A protein surface made largely of helices poses a problem of fit: a binder must cover its exposed hydrocarbon without crowding the backbone or burying a charge that has no partner. The target here, a bacterial DUF4911 domain-containing protein, presents such a surface, with nonpolar and charged side chains close together. The binder is a nanobody, numbered sequentially along its chain. All structures and binding effects below are computed, and only experiment could confirm them.

Target sequence: MKPEAPGVPVEAGAPFTVESVGSDQLVRLHFFVPRAAVSTTRFILEGYDHLGVQTSEPGSSHVTWTVPAALRPDAEALLADLLTRLR

Starting nanobody: QVQLQESGGGLVQAGGSLRLSCAASGRTSSILIMGWFRQAPGKEREFVAAIDGLFGFAKYVDSVKGRFTISRDNSKNTVYLEMNSLKPEDTAVYYCGALTLDGDSDSFDDQFNYWGQGTQVTVSS

Predicted complex (target, then binder):
Amino acid sequence: MKPEAPGVPVEAGAPFTVESVGSDQLVRLHFFVPRAAVSTTRFILEGYDHLGVQTSEPGSSHVTWTVPAALRPDAEALLADLLTRLR
Amino acid sequence: QVQLQESGGGLVQAGGSLRLSCAASGRTSSILIMGWFRQAPGKEREFVAAIDGLFGFAKYVDSVKGRFTISRDNSKNTVYLEMNSLKPEDTAVYYCGALTLDGDSDSFDDQFNYWGQGTQVTVSS
Repeated sequence: MKPEAPGVPVEAGAPFTVESVGSDQLVRLHFFVPRAAVSTTRFILEGYDHLGVQTSEPGSSHVTWTVPAALRPDAEALLADLLTRLR
Repeated sequence: QVQLQESGGGLVQAGGSLRLSCAASGRTSSILIMGWFRQAPGKEREFVAAIDGLFGFAKYVDSVKGRFTISRDNSKNTVYLEMNSLKPEDTAVYYCGALTLDGDSDSFDDQFNYWGQGTQVTVSS
């Protein structure tokens, strides 16, 4: 099974990639964390009212945040900070 | 190898207050979330409150919202549960739990790897 391309990188070396969804009202941020951290990334995202929704396949280290396009800059800033703290 | 020690339990009248403490030691840098669960006699252990060690967001079970506050000190090694407006149905053994990077479950309920021995809270009417 080939891995699906998760989107267009924000910039070279970015720790996540961005995919436009539907009518461009939503974006998906794709990133990777250890499996043990998946529920923690969800916990933190849910602390920001109405920022987005996290999805992931069971047992996978690949995580997706789906957020309104208008909130993309806020979501990217949060995600970059979160991923730095998890290193 | 995280060790958790609860304190602060006791007997209190309905409407009263208690503060529980949980001190973590050992490999504390692996802790992502600390939380409180409780178990009444004959019941399953239930989630009460949790706080993340990265940004400090807190979550609560609905029945304690507005009455309980979870907080964490600056060191991230101790969490507190301030319990106000206590009711007889809050009577339980309260356990501190830690969710850590060395777990391998992606389910919140199954991810707490380390537990304290519990502290009794009894609320009399």

In the starting model, the binder's CDR1 lies against target A37, T40 and F43. CDR2 stretches from target F43 and I44 across to a helix carrying L78, D81, L82, R85 and L86, while CDR3 meets target R35, A36, S39 and F43.

## Trial 1: F55D

Introduce F55D and what you get is a large decline in predicted binding. In CDR2, the binder's F55 nestles among target I44, L78, D81, L82 and R85, and with aspartate there the complex cannot be modelled reliably. A carboxylate is probably a poor occupant of this mostly oily site, especially beside the negative D81. The starting design stays.

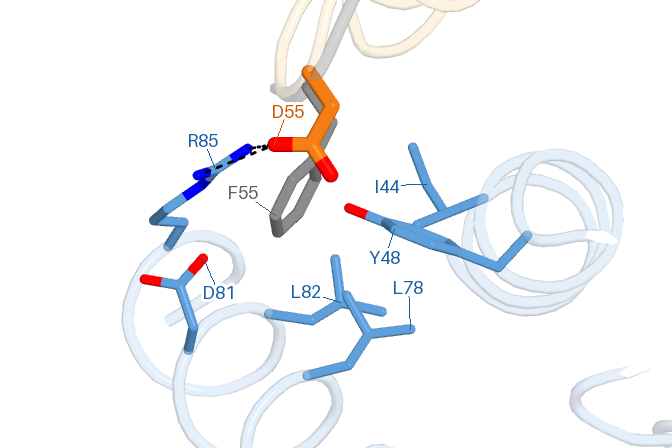
F55D beside target I44, L78, D81, L82 and R85, with the old side chain gray, the new one orange and target residues blue. Throughout, dashed lines are the polar contacts of just the one model drawn; only those that persist from model to model count as bonds in the text.

## Trial 2: I33K, L54G and F108T

The expected effect of I33K, L54G and F108T on affinity is strongly detrimental. The binder's I33 (CDR1) and F108 (CDR3) both rest on target F43, with I33 also reaching T40, while L54 (CDR2) covers target I44, R85 and L86. The variant finds no dependable placement. Each substitution gives up nonpolar surface, a plausible cause, but their shares cannot be separated.

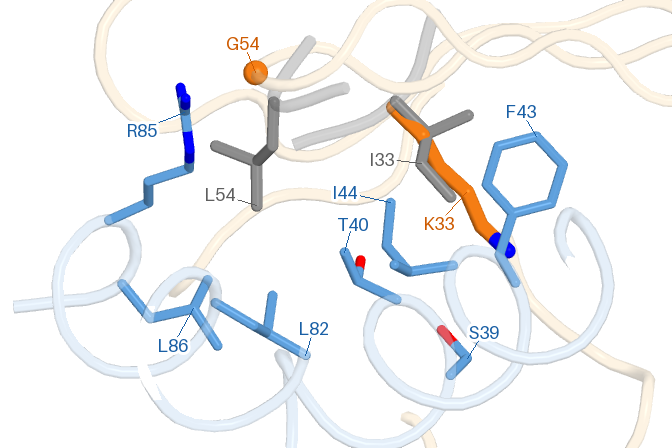
L54G and I33K with target T40, F43, I44, R85 and L86.

## Trial 3: D52V, F55M and F57V

The variant with D52V, F55M and F57V, set against the best design so far, is predicted to be a much weaker binder. In the original CDR2, D52 lies against target F43 and I44, F55 sits between the helices, and F57 meets target I44, G47 and Y48. With no trustworthy model of the new complex, the loss cannot be traced to any one substitution.

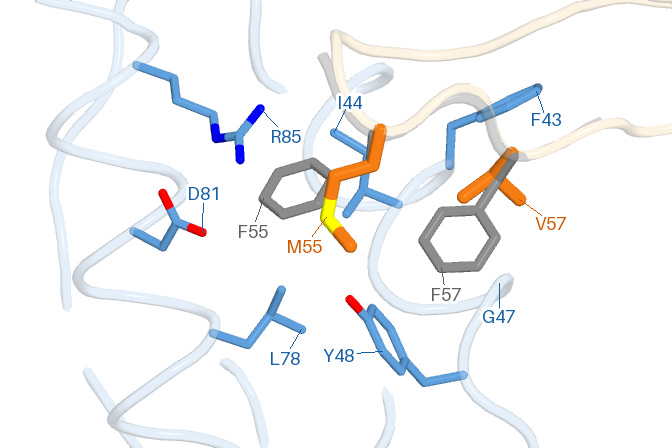
F55M and F57V laid onto the earlier pose, near target F43, I44, G47, Y48 and L78.

## Trial 4: F57D

Introduce F57D and the computed binding declines. Where the binder's phenyl ring lay against target I44, G47 and Y48, aspartate only grazes F43, I44 and Y48. A charged group costs energy to strip of water, and this patch appears to offer nothing in return.

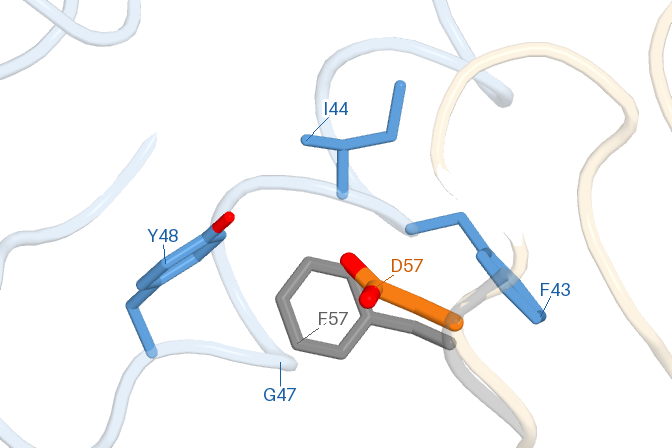
F57D with target F43, I44, G47 and Y48.

## Trial 5: L32Y

The predicted effect of L32Y on affinity is severely detrimental. In CDR1, the binder's leucine fits against target A37 and T40. Tyrosine keeps T40 but leaves A37 for L86, hydrogen bonding to that residue's backbone. The new bond seems not to repay the loss of the original fit.

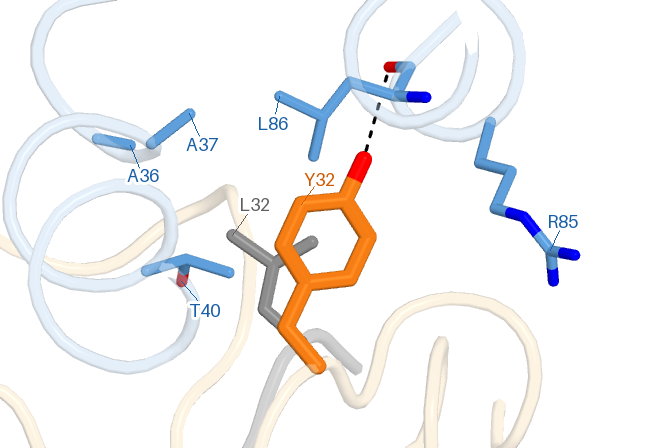
L32Y with target A37, T40 and L86.

## Trial 6: F55G

The F55G variant is expected to bind far more weakly than the best design so far. Glycine removes the binder's ring from among target I44, L78, D81, L82 and R85, and no convincing complex emerges. Since no charge is added this time, the result suggests that filling the site matters in itself.

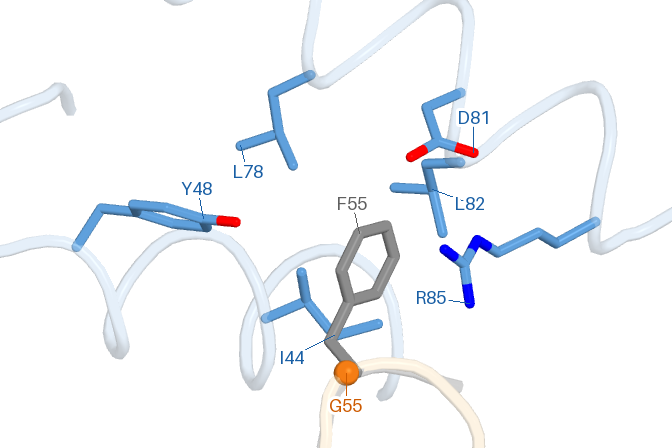
F55G laid onto the earlier pose, among target I44, L78, D81, L82 and R85.

## Trial 7: F57W

Introduce F57W and predicted binding falls steeply. The binder's phenylalanine fitted against target I44, G47 and Y48, but the tryptophan variant cannot be positioned with confidence. A glycine in a helix leaves the backbone exposed, and the larger indole may not fit so close to it.

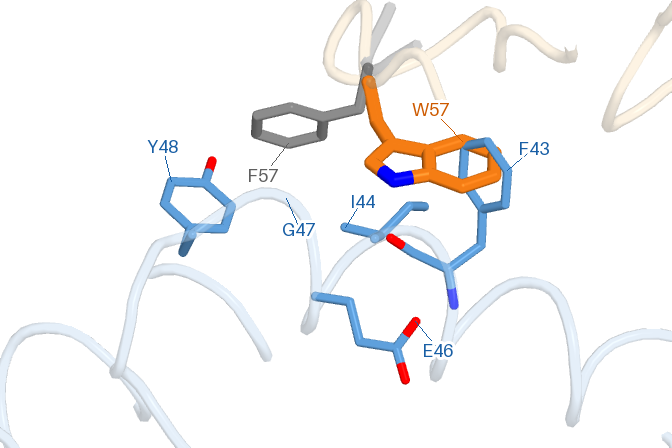
F57W laid onto the earlier pose, near target F43, I44, G47 and Y48.

## Trial 8: F57V

The modelled effect of F57V on affinity is beneficial. The binder's valine keeps the contact with target G47, gives up I44 and Y48, and settles against F43. Read alongside aspartate and tryptophan, this suggests a shallow spot suited to a compact, nonpolar side chain. It also implies that the loss in trial 3 involved D52V or F55M. F57V is carried forward, and this variant becomes the best design so far.

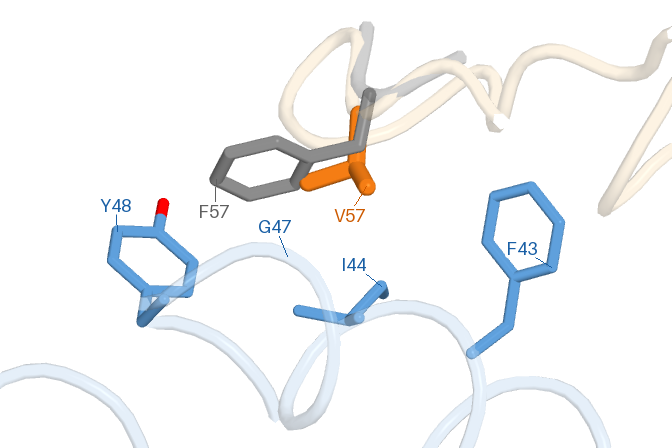
F57V with target F43, I44, G47 and Y48.

## Trial 9: G103D

The G103D variant, set against the best design so far, is a weaker binder in the prediction. In CDR3, the binder's G103 just brushes target A36, and aspartate makes no lasting contact. So small a change in contacts does not explain the decline.

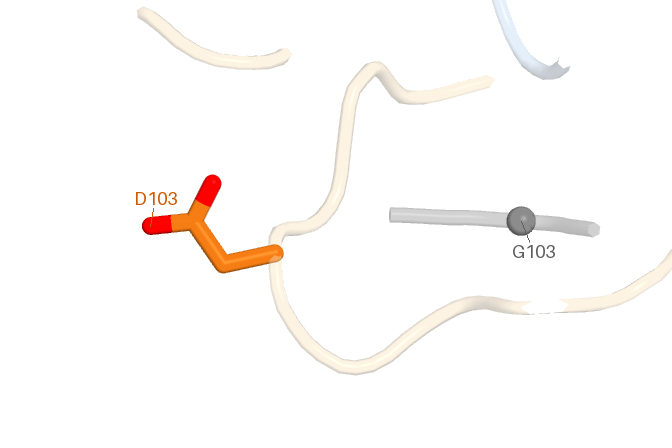
G103D, with the old binder laid onto the new pose and no target residue close enough to draw.

## Trial 10: K59W, G103V and F108Q

Introduce K59W, G103V and F108Q together and the result is a sharp drop in computed binding. The binder's K59 lies along target F43 and forms a salt bridge with E46, F108 also leans on F43, and G103 skims A36. The variant has no reliable bound arrangement. Losing the ion pair or disturbing the cover over F43 could be responsible, but neither is tested alone here.

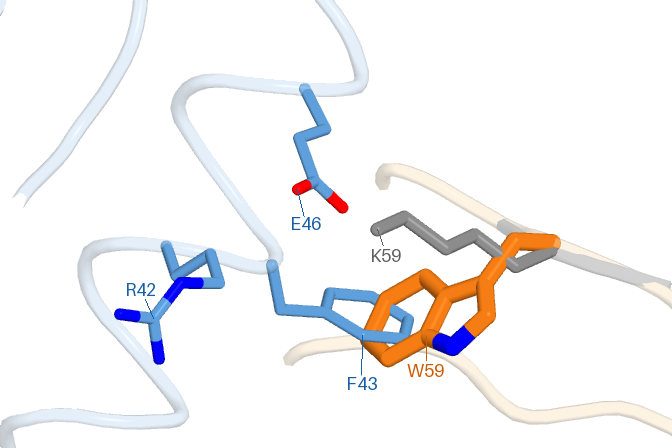
K59W laid onto the earlier pose, near target R42, F43 and E46.

## Trial 11: F108Y

The expected effect of F108Y on affinity is detrimental. Although it adds only a hydroxyl, tyrosine does not hold the contact that the binder's F108 made with target F43. Elsewhere in CDR3, Q111 loses its hydrogen bonds to target S39 and the A36 backbone, and D106 loses its bond to the backbone of target G59, while L101 gains contact with target P34. The hydroxyl apparently shifts the loop out of a better position.

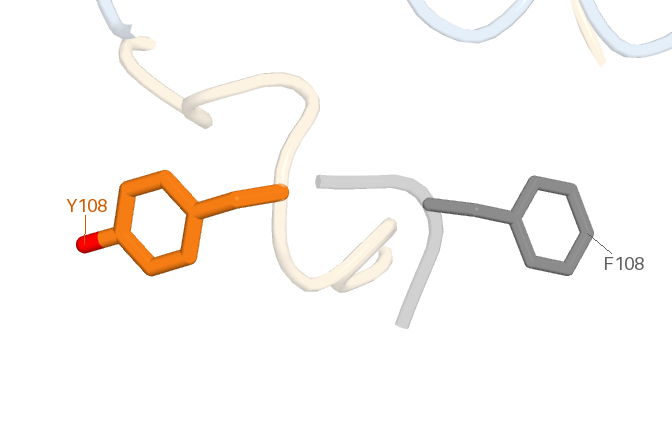
F108Y, with the old binder laid onto the new pose and no target residue within drawing range.

## Trial 12: L32F

The L32F variant is predicted to bind much more weakly than the best design so far. Like tyrosine, phenylalanine keeps target T40 and exchanges A37 for L86, and the binder's L101 now touches target A36. Both aromatics fare badly, so ring size or shape is a likelier cause than the hydroxyl.

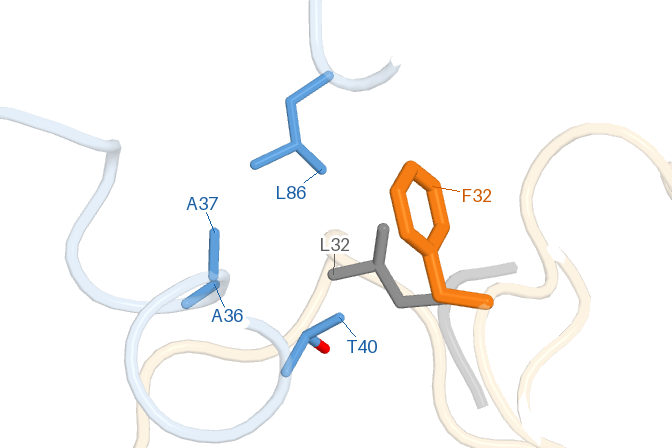
L32F with target A36, A37, T40 and L86.

## Trial 13: L54P, V57F and G103D

Introduce L54P, V57F and G103D and modelled binding declines greatly. No credible complex is obtained. V57F undoes the earlier gain beside target F43 and G47, and G103D was unfavorable alone. Proline may add to the damage by constraining CDR2 where L54 covers target I44, R85 and L86 and makes a backbone hydrogen bond to R85.

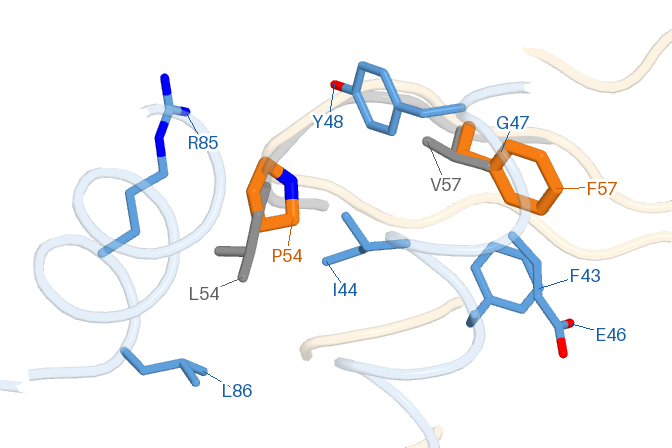
V57F and L54P laid onto the earlier pose, near target F43, I44, G47, R85 and L86.

## Trial 14: V57Y, D106S and N113D

The computed effect of V57Y, D106S and N113D on affinity is heavily detrimental. The binder's Y57 keeps target G47 and hydrogen bonds to Y48, but leaves F43. S106 loses the bond to the target G59 backbone and only brushes R35, while position 113 stays clear of the target. The binder's Q111 also loses its bonds to target A36 and S39. The result fits a preference for a small residue at 57, though the CDR3 changes could matter as much.

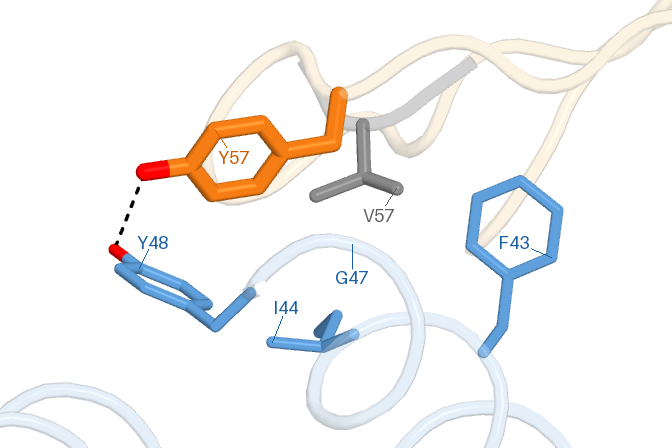
V57Y with target F43, I44, G47 and Y48.

## Trial 15: L54F, F55Y and G103S

The variant with L54F, F55Y and G103S, set against the best design so far, is predicted to be a stronger binder. The binder's F54 keeps target R85 and L86, trades I44 for L82, and loses the backbone hydrogen bond to R85. Y55 retains the neighbors of F55 and adds hydrogen bonds to target D81 and the L82 backbone. S103, like glycine, hardly reaches target A36, and the binder's D106 loses its bond to target G59.

Keeping a ring in the pocket while giving its hydroxyl partners is a plausible source of the gain, but no substitution is isolated. All three are carried forward.

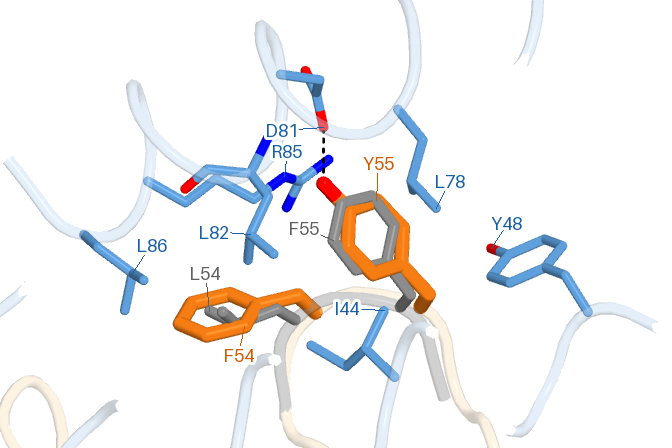
F55Y and L54F with target I44, L78, D81, L82, R85 and L86.

## Trial 16: S105G

Introduce S105G and what you get is no real shift in predicted binding. Neither side of this CDR3 exchange makes a persistent contact with the target, so there is probably little to lose or gain. Serine stays.

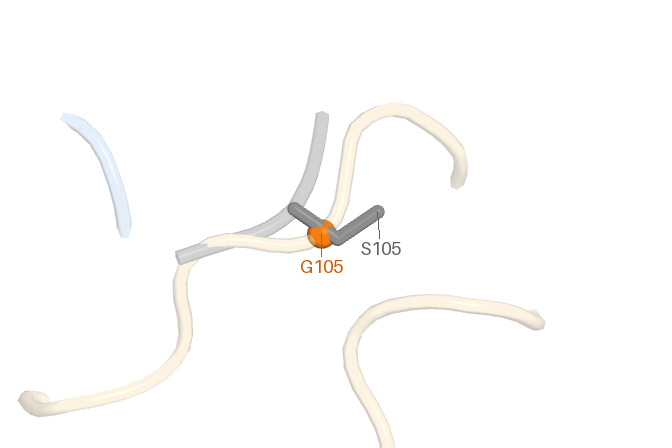
S105G, with no target residue near enough to draw.

## Trial 17: D106W

No appreciable effect on affinity is expected from D106W. In the best design so far, the binder's D106 forms a salt bridge with target R35, whereas tryptophan lies against target R35 and G59. The added surface contact may roughly offset the lost ion pair. Aspartate is retained.

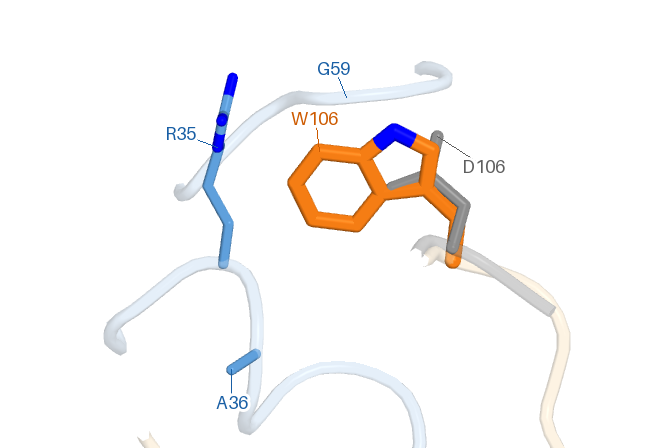
D106W with target R35, A36 and G59.

## Trial 18: S29D

The S29D variant, set against the best design so far, is modelled as a roughly equivalent binder. Neither serine nor aspartate at this CDR1 position engages the target consistently, and the added charge presumably stays in water. The substitution is not kept.

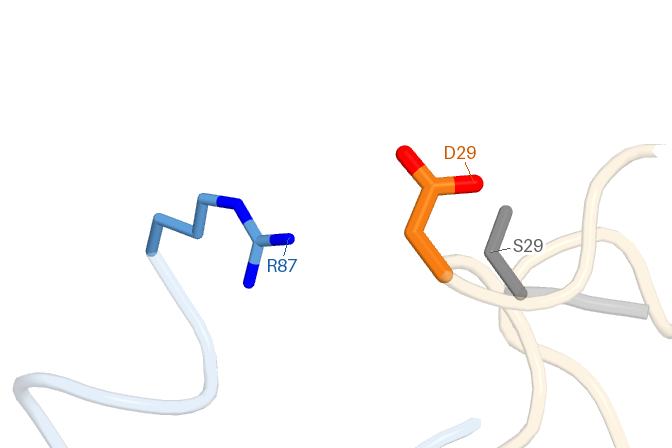
S29D with target R87.

## Trial 19: D110E

Introduce D110E and computed binding stays about the same. The substitution lengthens a CDR3 side chain without altering its charge, and neither form holds a contact with the target. Aspartate remains.

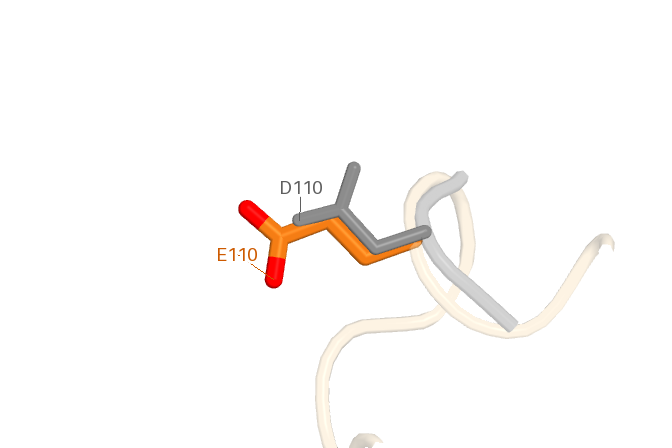
D110E, with no target residue close enough to be shown.

## What the target asks of a binder

The best design overall comes from trial 15 and carries L54F, F55Y, F57V and G103S. Its interface is modelled with confidence, and it is predicted to bind far better than the starting nanobody.

Final nanobody: QVQLQESGGGLVQAGGSLRLSCAASGRTSSILIMGWFRQAPGKEREFVAAIDGFYGVAKYVDSVKGRFTISRDNSKNTVYLEMNSLKPEDTAVYYCGALTLDSDSDSFDDQFNYWGQGTQVTVSS

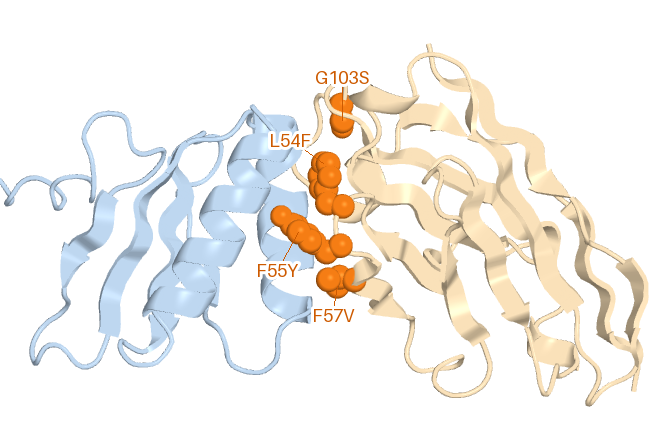
The final complex, with the target pale blue, the binder pale orange and side chains that differ from the start as orange spheres.

The predictions favor an interface led by CDR2. Binder position 55 calls for an aromatic ring among target I44, L78 and L82, with tyrosine also able to bond to D81. In the best design, phenylalanine at 54 covers the adjoining L82, R85 and L86. Position 57 does best with compact, nonpolar valine against target F43 and G47.

Target F43 is the other center, surrounded also by the binder's I33, A50, D52, K59 and F108. At 108, phenylalanine is favored over tyrosine, and at 32, leucine is favored over either ring. Around these contacts, binder K59 pairs with target E46, and Q111 bonds to target A36 and S39. Positions 29, 105, 106 and 110 tolerate the substitutions tried.

The predictions argue against emptying position 55, placing aspartate at 55, 57 or 103, and putting large rings at 32 or 57. An extra hydrogen bond appears worthwhile only when the nonpolar fit around it is preserved.